Scientist: Let's go through the computed variants of a two-helix, 69-residue minibinder. Its target is UPF0235 protein CTY25_13110 from Hyphomicrobiales.
Target sequence: MTPEPLGFLRIEGAELLLSVRLTPRGGRDGIEGVKRLSDGRNVLAARVRALPESGAANAALASLLSKELDVPAGAVAIVGGATSRLKTIRIRAAYQDVRQRMVHRGWVPQG
Starting binder sequence: SPEREAKIAETKGDIDFSLELMQEIQREKAAAVKEGSPEARVQYAEASREYKALQGALPRSRKRLAALQ

A model of the two together, with the target as the first chain:
Amino acid sequence: MTPEPLGFLRIEGAELLLSVRLTPRGGRDGIEGVKRLSDGRNVLAARVRALPESGAANAALASLLSKELDVPAGAVAIVGGATSRLKTIRIRAAYQDVRQRMVHRGWVPQG
Amino acid sequence: SPEREAKIAETKGDIDFSLELMQEIQREKAAAVKEGSPEARVQYAEASREYKALQGALPRSRKRLAALQ
């Protein structure tokens, strides 16, 4: 398997870590694709309708990722960035499966 | 208790997240005013609605935090 050039999806032991930029603003829940931050980091941009109130925005993000990546809800957890738009997500799933789903969604190129 | 501390951290996170978003939205609104195009006016209106929603949520979160402490 060729190393992933993206940086925002990486293998950490038996799990995956995913870097997400979350925008809890009106409209609909959805993944907007990969964005490059001003400091050069790549992140998966996500939008949720839920406001950051009683943990609802973070919960909506976890649910969205579970559905979009076709992984069980229990396999997705926010493990970093609770106080910021930049979230670190732990995913208990195979790297190849998650990357392939991202390709199918059009978020990343066929690699 | 661990449960109460977790709720405090979550509520502080919600507050900080809301404040960061409000700052970003203010910058977006300022940029839209400077641009002045029809598209920028739509963006300004949407940003204003989002800002107002955060203004409503923020006091509720601050009240929740005070009650937990």
What does the site look like?

Colleague: Mostly loops: the target's P24 to G26, L51 to G55, and A82 to R85, with strand residues such as R21 and L22 alongside. Two arginines, R25 and R85, give it positive charge, while E53 adds a negative spot. Binder helix 1 brings D14, F17, E20, L21, E24 and E28; helix 2 brings E50, A53, L54 and R60. Everything here, structures and binding effects alike, is a computed estimate that only experiments could confirm.

Scientist: Should I expect D14N/E50N to boost binding?

Colleague: No, expect a steep decline. In the starting design, D14 sits against the target's P52 and E53 and its side chain hydrogen-bonds to the backbone of S54 and G55. E50 forms a salt bridge with R25 and hydrogen-bonds to the backbone of G26. The variant has no trustworthy predicted placement, so its new contacts can't be read. Asparagine is neutral, so losing E50's charge beside R25 is a plausible factor, but the two mutations aren't separated. The start remains the running best.

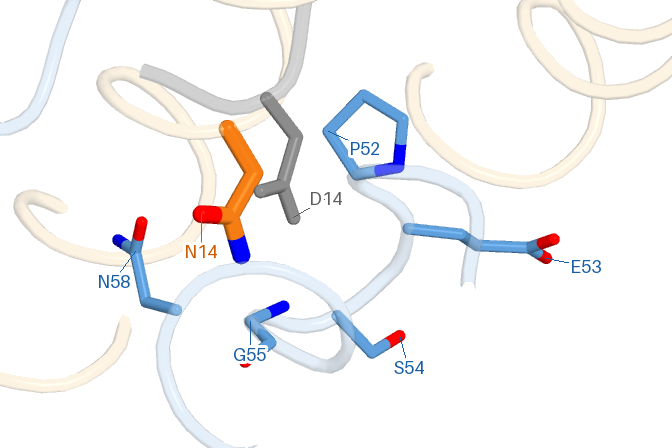
D14N close-up, old side chain gray, new one orange, with target residues P52, E53, S54, G55 and N58 in blue. Only one of the repeated predictions is pictured each time, with dashes for its possible hydrogen bonds; the discussion ignores those that don't recur across predictions.

Scientist: I'm curious whether F17M/R27E leaves the target bound more firmly than the running best does.

Colleague: Yes, more firmly, by prediction. F17 lies in the middle of helix 1, against the target's L22, P24, P52 and R85. M17 keeps P52 and R85 and adds S84, but gives up L22 and P24. Position 27 has no steady target contact before or after. Perhaps methionine's flexible, greasy chain suits this mixed surface, though the contacts don't prove it. Both mutations carry forward.

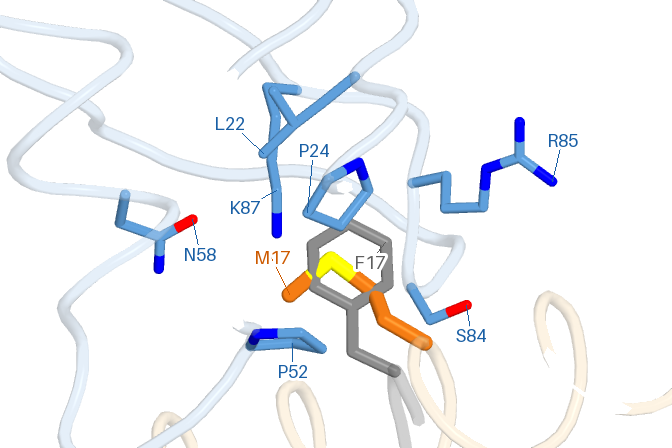
F17M close-up, with target residues including L22, P24, P52, S84 and R85.

Scientist: Does D14E/D16N/E50I help or hurt?

Colleague: It's predicted to hurt. E14 keeps D14's neighbours and its hydrogen bonds to the backbone of S54 and G55. N16 loses D16's contact with S84. I50 still touches R25, but the salt bridge and the hydrogen bond to G26's backbone are gone. E24 gains a salt bridge with R25, evidently not enough to compensate. Isoleucine has no charge to offer R25, which is a likely part of the problem. The running best stays.

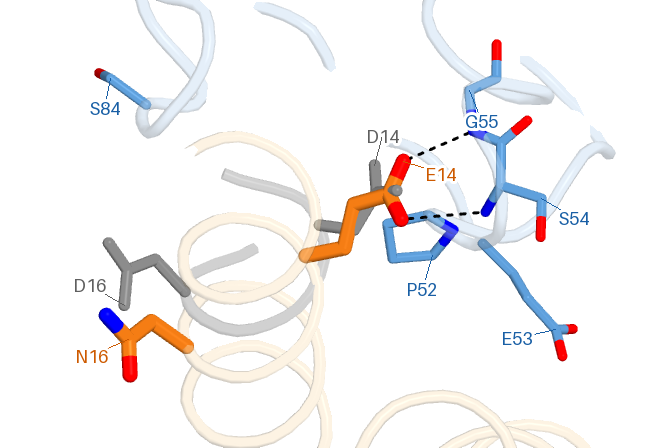
D14E and D16N close-up, with target residues P52, E53, S54, G55 and S84.

Scientist: Which direction does the affinity for the target move with M17D/S18T/K52R?

Colleague: Sharply downward, according to the prediction. M17 rests on P52, S84 and R85; S18 only grazes P52, and K52 has no steady contact. No reliable pose emerges for the variant. My inference is that aspartate, small and charged, is a poor replacement for methionine's greasy contact with P52, even with R85 nearby. The running best is unchanged.

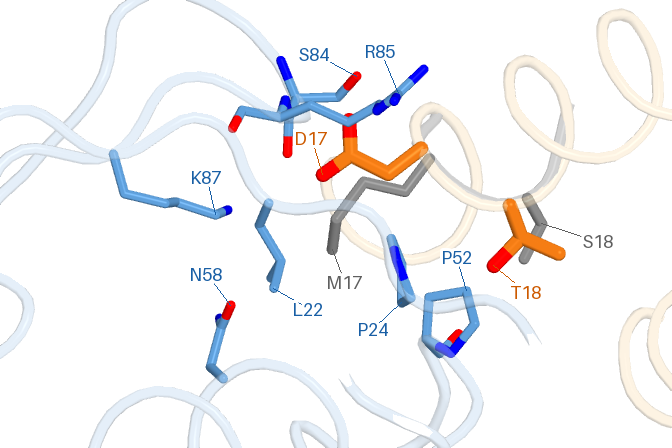
M17D and S18T laid onto the earlier design's pose, with target residues including P24, P52, S84 and R85.

Scientist: Is the E20Q/E50Y/R60Y variant better, worse, or the same as the running best for binding the target?

Colleague: Much worse, as modelled. All three starting residues form salt bridges: E20 with R85, E50 with R25, and R60 with the target's E53. The replacements are all neutral, so none can restore those charge pairs, which probably matters. The predicted placement is too uncertain to show what the new side chains do, and nothing carries forward.

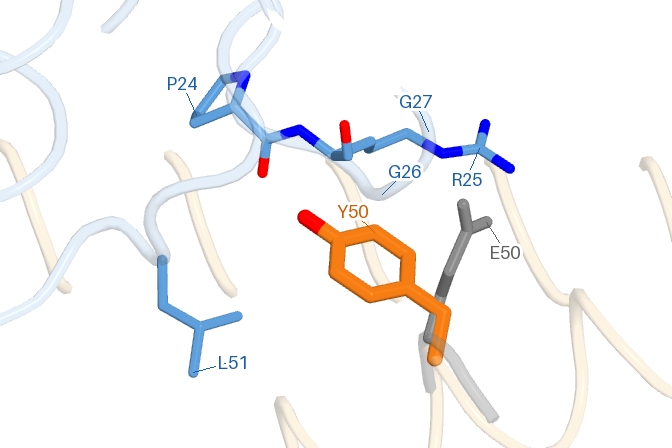
E50Y laid onto the earlier design's pose, with target residues P24, R25, G26, G27 and L51.

Scientist: Should I expect D16S/E28Y/R60N to boost binding?

Colleague: No, expect a large decline. S16 swaps D16's contact with S84 for one with T83. Y28 and N60 make no steady contact, whereas E28 had paired with R25 and R60 with E53. I25 also loses its hold on R25. Removing two charge partners is the likeliest reason, though their shares can't be split. The running best stands.

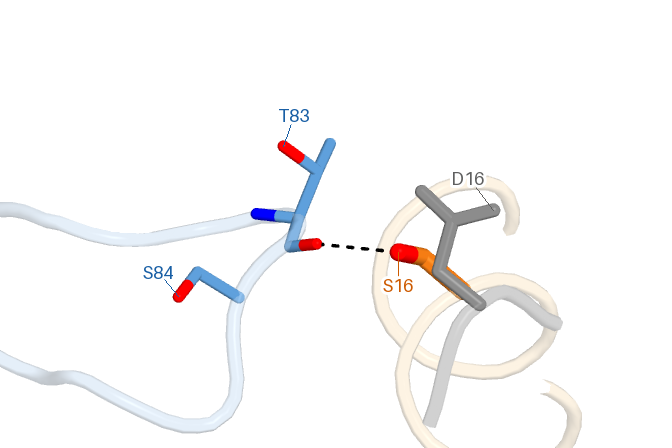
D16S close-up, with target residues T83 and S84.

Scientist: How about E46D/E50I/A57R: does it leave the target bound more firmly than the running best does?

Colleague: No, less firmly, by prediction. R57 actually gains: it lies against L51 and E53 and forms a salt bridge with E53, where A57 made only slight contact. But I50 merely brushes R25 and L51, losing E50's salt bridge and its hydrogen bond to G26's backbone. A53 also loses L51, while position 46 touches nothing steadily in either form. One new charge pair seemingly doesn't repay those losses. The running best holds.

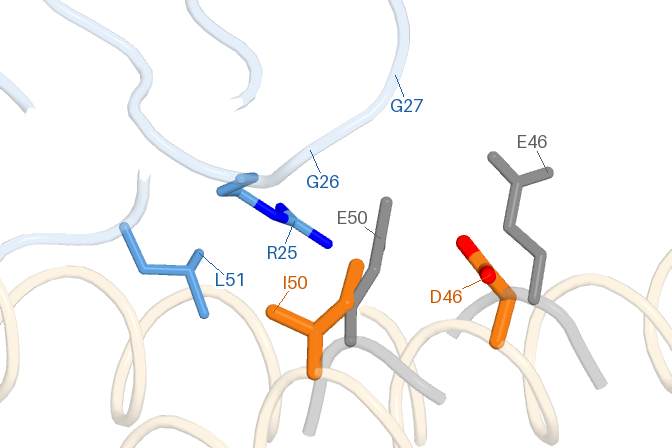
E50I and E46D close-up, with target residues R25, G26, G27 and L51.

Scientist: Does D16N/I25V/A53K help or hurt?

Colleague: It's expected to help. N16's side chain hydrogen-bonds to the backbone of T83, replacing D16's contact with S84. V25 touches R25 more lightly than I25 did, and K53 stays against L51 as A53 was. M17 loses S84. The new hydrogen bond may contribute, but D16N also appeared in a losing variant, so it gets no sole credit. All three mutations carry forward.

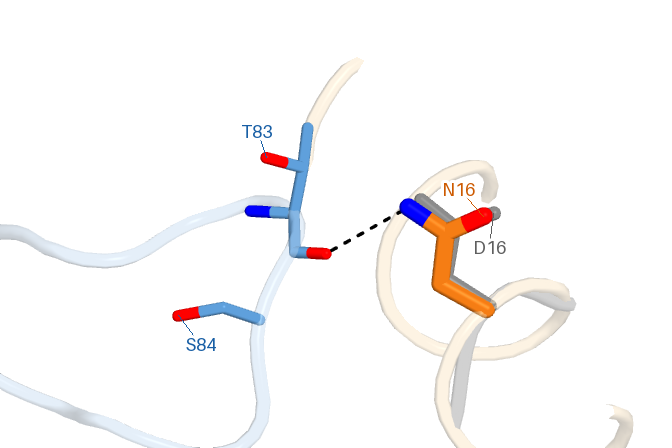
D16N close-up, with target residues T83 and S84.

Scientist: Which way does the affinity move with E39K/A47L/K52R?

Colleague: Upward, by prediction. All three positions are on helix 2, and none had a steady target contact. L47 now lightly touches R25, while K39 and R52 still reach nothing steadily. That is too little to explain the gain, so the cause stays open. All three carry forward.

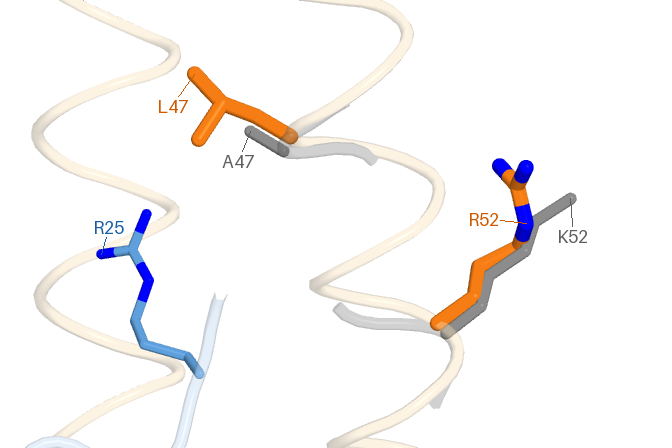
A47L and K52R close-up, with target residue R25.

Scientist: Is the A9K/N16D/S61T variant better, worse, or the same as the running best?

Colleague: Worse, as predicted. K9 grazes A82 and T83 just as A9 did, and T61 grazes P52 and E53 just as S61 did. D16 keeps only a slight touch on T83, without N16's hydrogen bond to its backbone. L21 gains P52 and L54 gains L51, but M17 loses P24 and A57 loses E53. The lost hydrogen bond is a reasonable suspect, not a proven one. The running best stays.

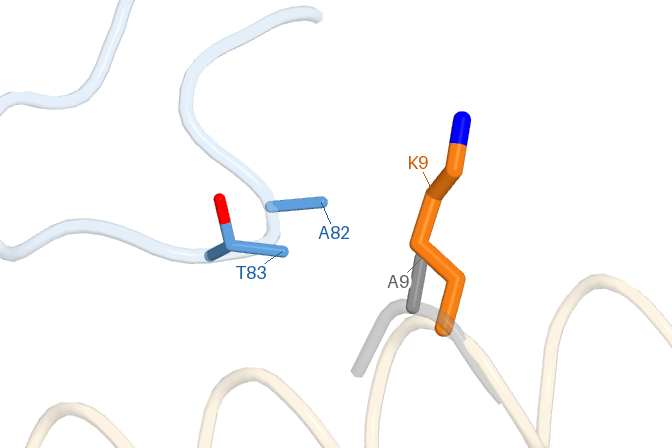
A9K close-up, with target residues A82 and T83.

Scientist: Should I expect K12Y/N16Q/R60Y to boost binding?

Colleague: No, expect a decline. Y12 does settle against T83, which K12 only grazed. Q16, however, loses N16's hydrogen bond to T83's backbone, and Y60 slightly touches S54 instead of pairing with E53. K53 also loses L51. Tyrosine can't supply R60's positive charge, a probable cost. The running best is unchanged.

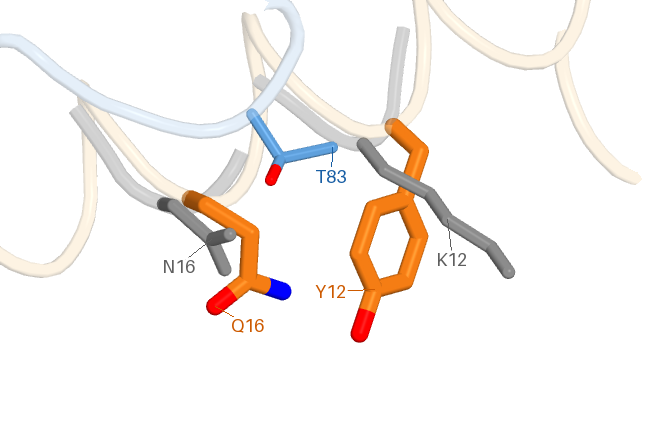
N16Q and K12Y close-up, with target residue T83.

Scientist: And does E20I/V25M/S61K leave the target bound more firmly?

Colleague: No, far less firmly, by prediction. E20 lies against R85 and pairs with its charge, V25 rests on R25, and S61 only grazes P52 and E53. The variant's pose isn't dependable, so its contacts stay unknown. Isoleucine can't replace E20's charge, which may explain part of the drop. None of it is kept.

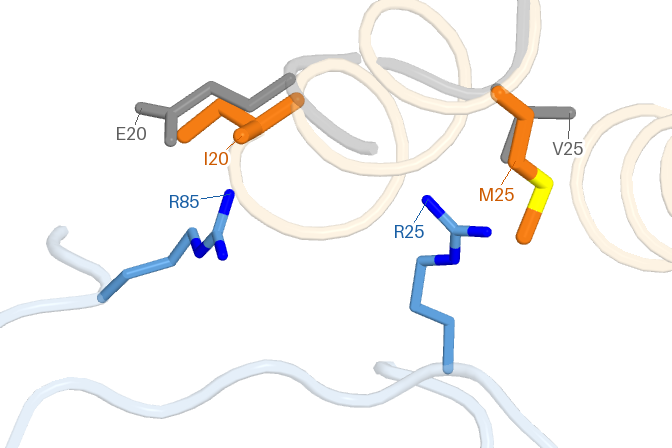
E20I and V25M laid onto the earlier design's pose, with target residues R25 and R85.

Scientist: Does E20R/V25I/E28D help or hurt?

Colleague: It's predicted to hurt badly. E20 and E28 form salt bridges with R85 and R25 respectively. R20 would put positive charge where E20 had met a positive residue, so repulsion is a fair inference. D28 keeps the charge on a shorter side chain, and I25 is bulkier than V25, but without a reliable pose their effects can't be judged. The running best remains.

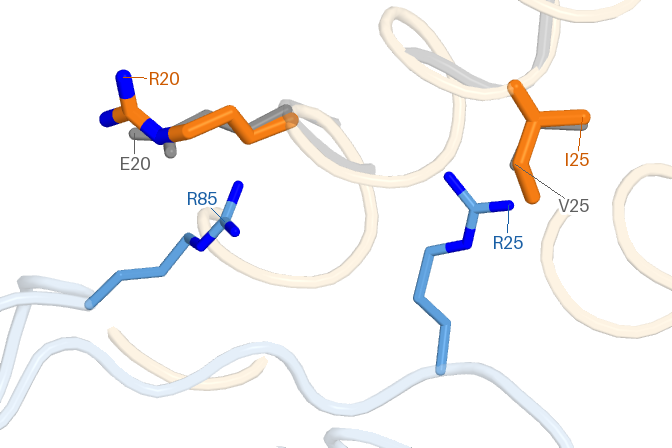
E20R and V25I laid onto the earlier design's pose, with target residues R25 and R85.

Scientist: Which direction does affinity move with Q26L/Q43K/P59A?

Colleague: Nowhere much; it's expected to stay about put. None of these positions has a steady target contact before or after, which fits the flat result. A57 picks up L51, with no evident benefit. The mutations aren't carried forward.

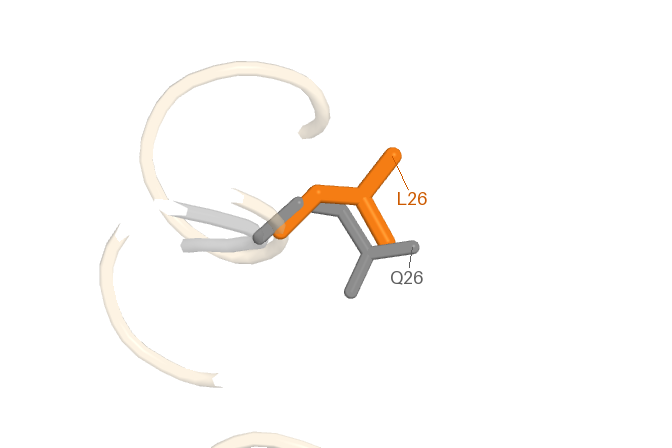
Q26L close-up; no target residue is near enough to be drawn.

Scientist: Is the M17Y/L21V/K53A variant better, worse, or the same?

Colleague: Much worse, as modelled. M17 rests on P24, P52 and R85, L21 on P24 and R25, and K53 on L51. No firm pose is predicted for the replacements. Tyrosine is bulkier and more rigid than methionine, while valine is smaller than leucine, so a poorer fit is plausible. Which change matters most is unknown. The running best stays.

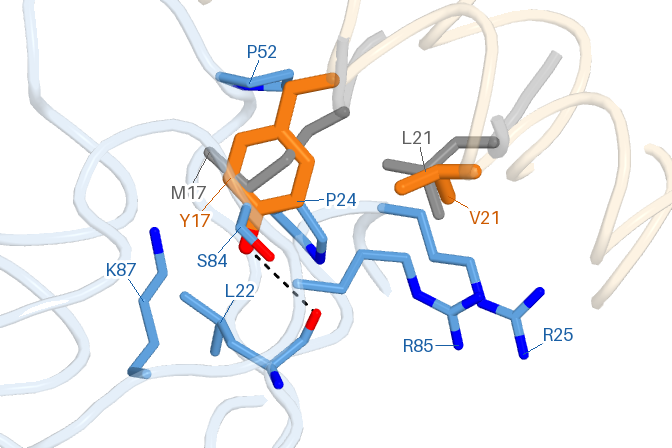
M17Y and L21V close-up, with target residues including P24, R25, P52 and R85.

Scientist: Should I expect Q26L/E35D to boost binding?

Colleague: No, expect essentially no change. Both positions are on helix 1, and neither touches the target steadily in either form, so there is little at the interface to alter. The running best is kept.

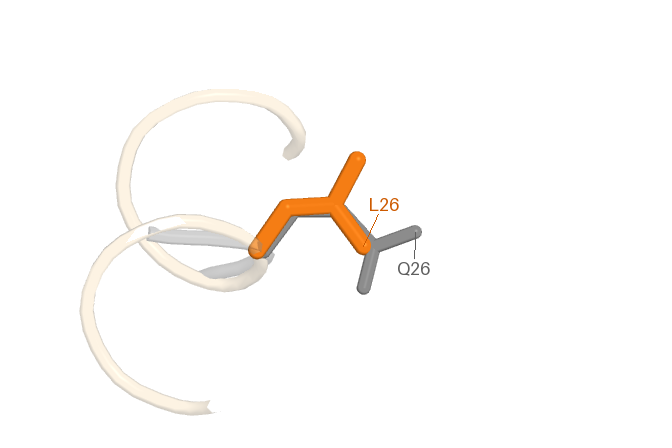
Q26L close-up; no target residue is near enough to be drawn.

Scientist: Does E24I/E50D leave the target bound more firmly than the running best does?

Colleague: No, far less firmly, by prediction. I24 still touches R85 but loses E24's salt bridges with R25 and R85. D50 keeps its contact with R25 and its hydrogen bond to G26's backbone, yet loses the salt bridge. M17 also lets go of P24 and R85, and A57 of E53. Fewer charge pairs with the arginines probably weaken the interface. The running best is unchanged.

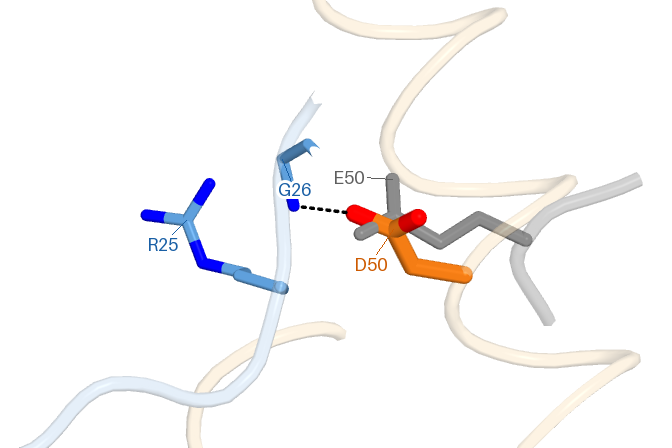
E50D close-up, with target residues R25 and G26.

Scientist: So which design finishes on top?

Colleague: The one reached with E39K/A47L/K52R, which also carries F17M, R27E, D16N, I25V and A53K. It is predicted to bind far better than the start, though whether it really binds is unknown.
Final binder sequence: SPEREAKIAETKGDINMSLELMQEVQEEKAAAVKEGSPKARVQYAELSREYRKLQGALPRSRKRLAALQ

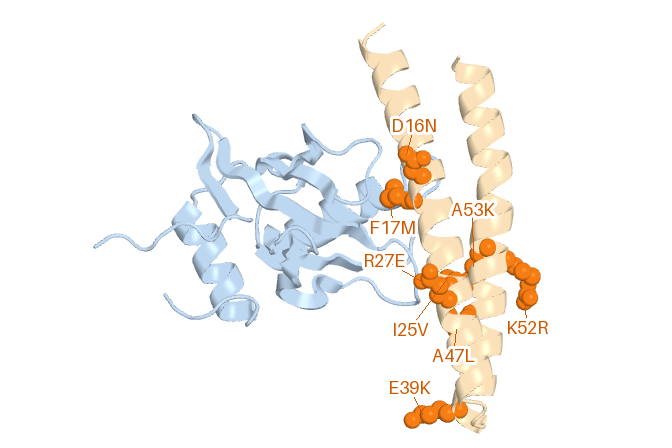
The whole final complex, target pale blue and binder pale orange, with side chains that differ from the start as orange spheres.

Scientist: What does this target want from a binder?

Colleague: The predictions favor glutamates at 20, 24, 28 and 50, facing the target's R25 and R85. Every replacement tried there sits in a losing variant, including the shorter aspartate at 28 and 50, though always alongside other mutations. They also favor arginine at 60, opposite E53; tyrosine and asparagine there appear only in losing variants.

At 14, aspartate reaches the backbone of S54 and G55, and neither asparagine nor glutamate comes with a gain. Asparagine at 16 can bond to T83's backbone, but its record is mixed. Keep a flexible, greasy methionine at 17, and avoid aspartate or tyrosine there. Leucine at 21, valine at 25 and lysine at 53 belong to the best design, but their separate effects are unresolved.

Positions without target contact, such as 26, 35, 43 and 59, tolerate the changes tried. Above all, avoid giving up negative charge near the two arginines for neutral or positive side chains.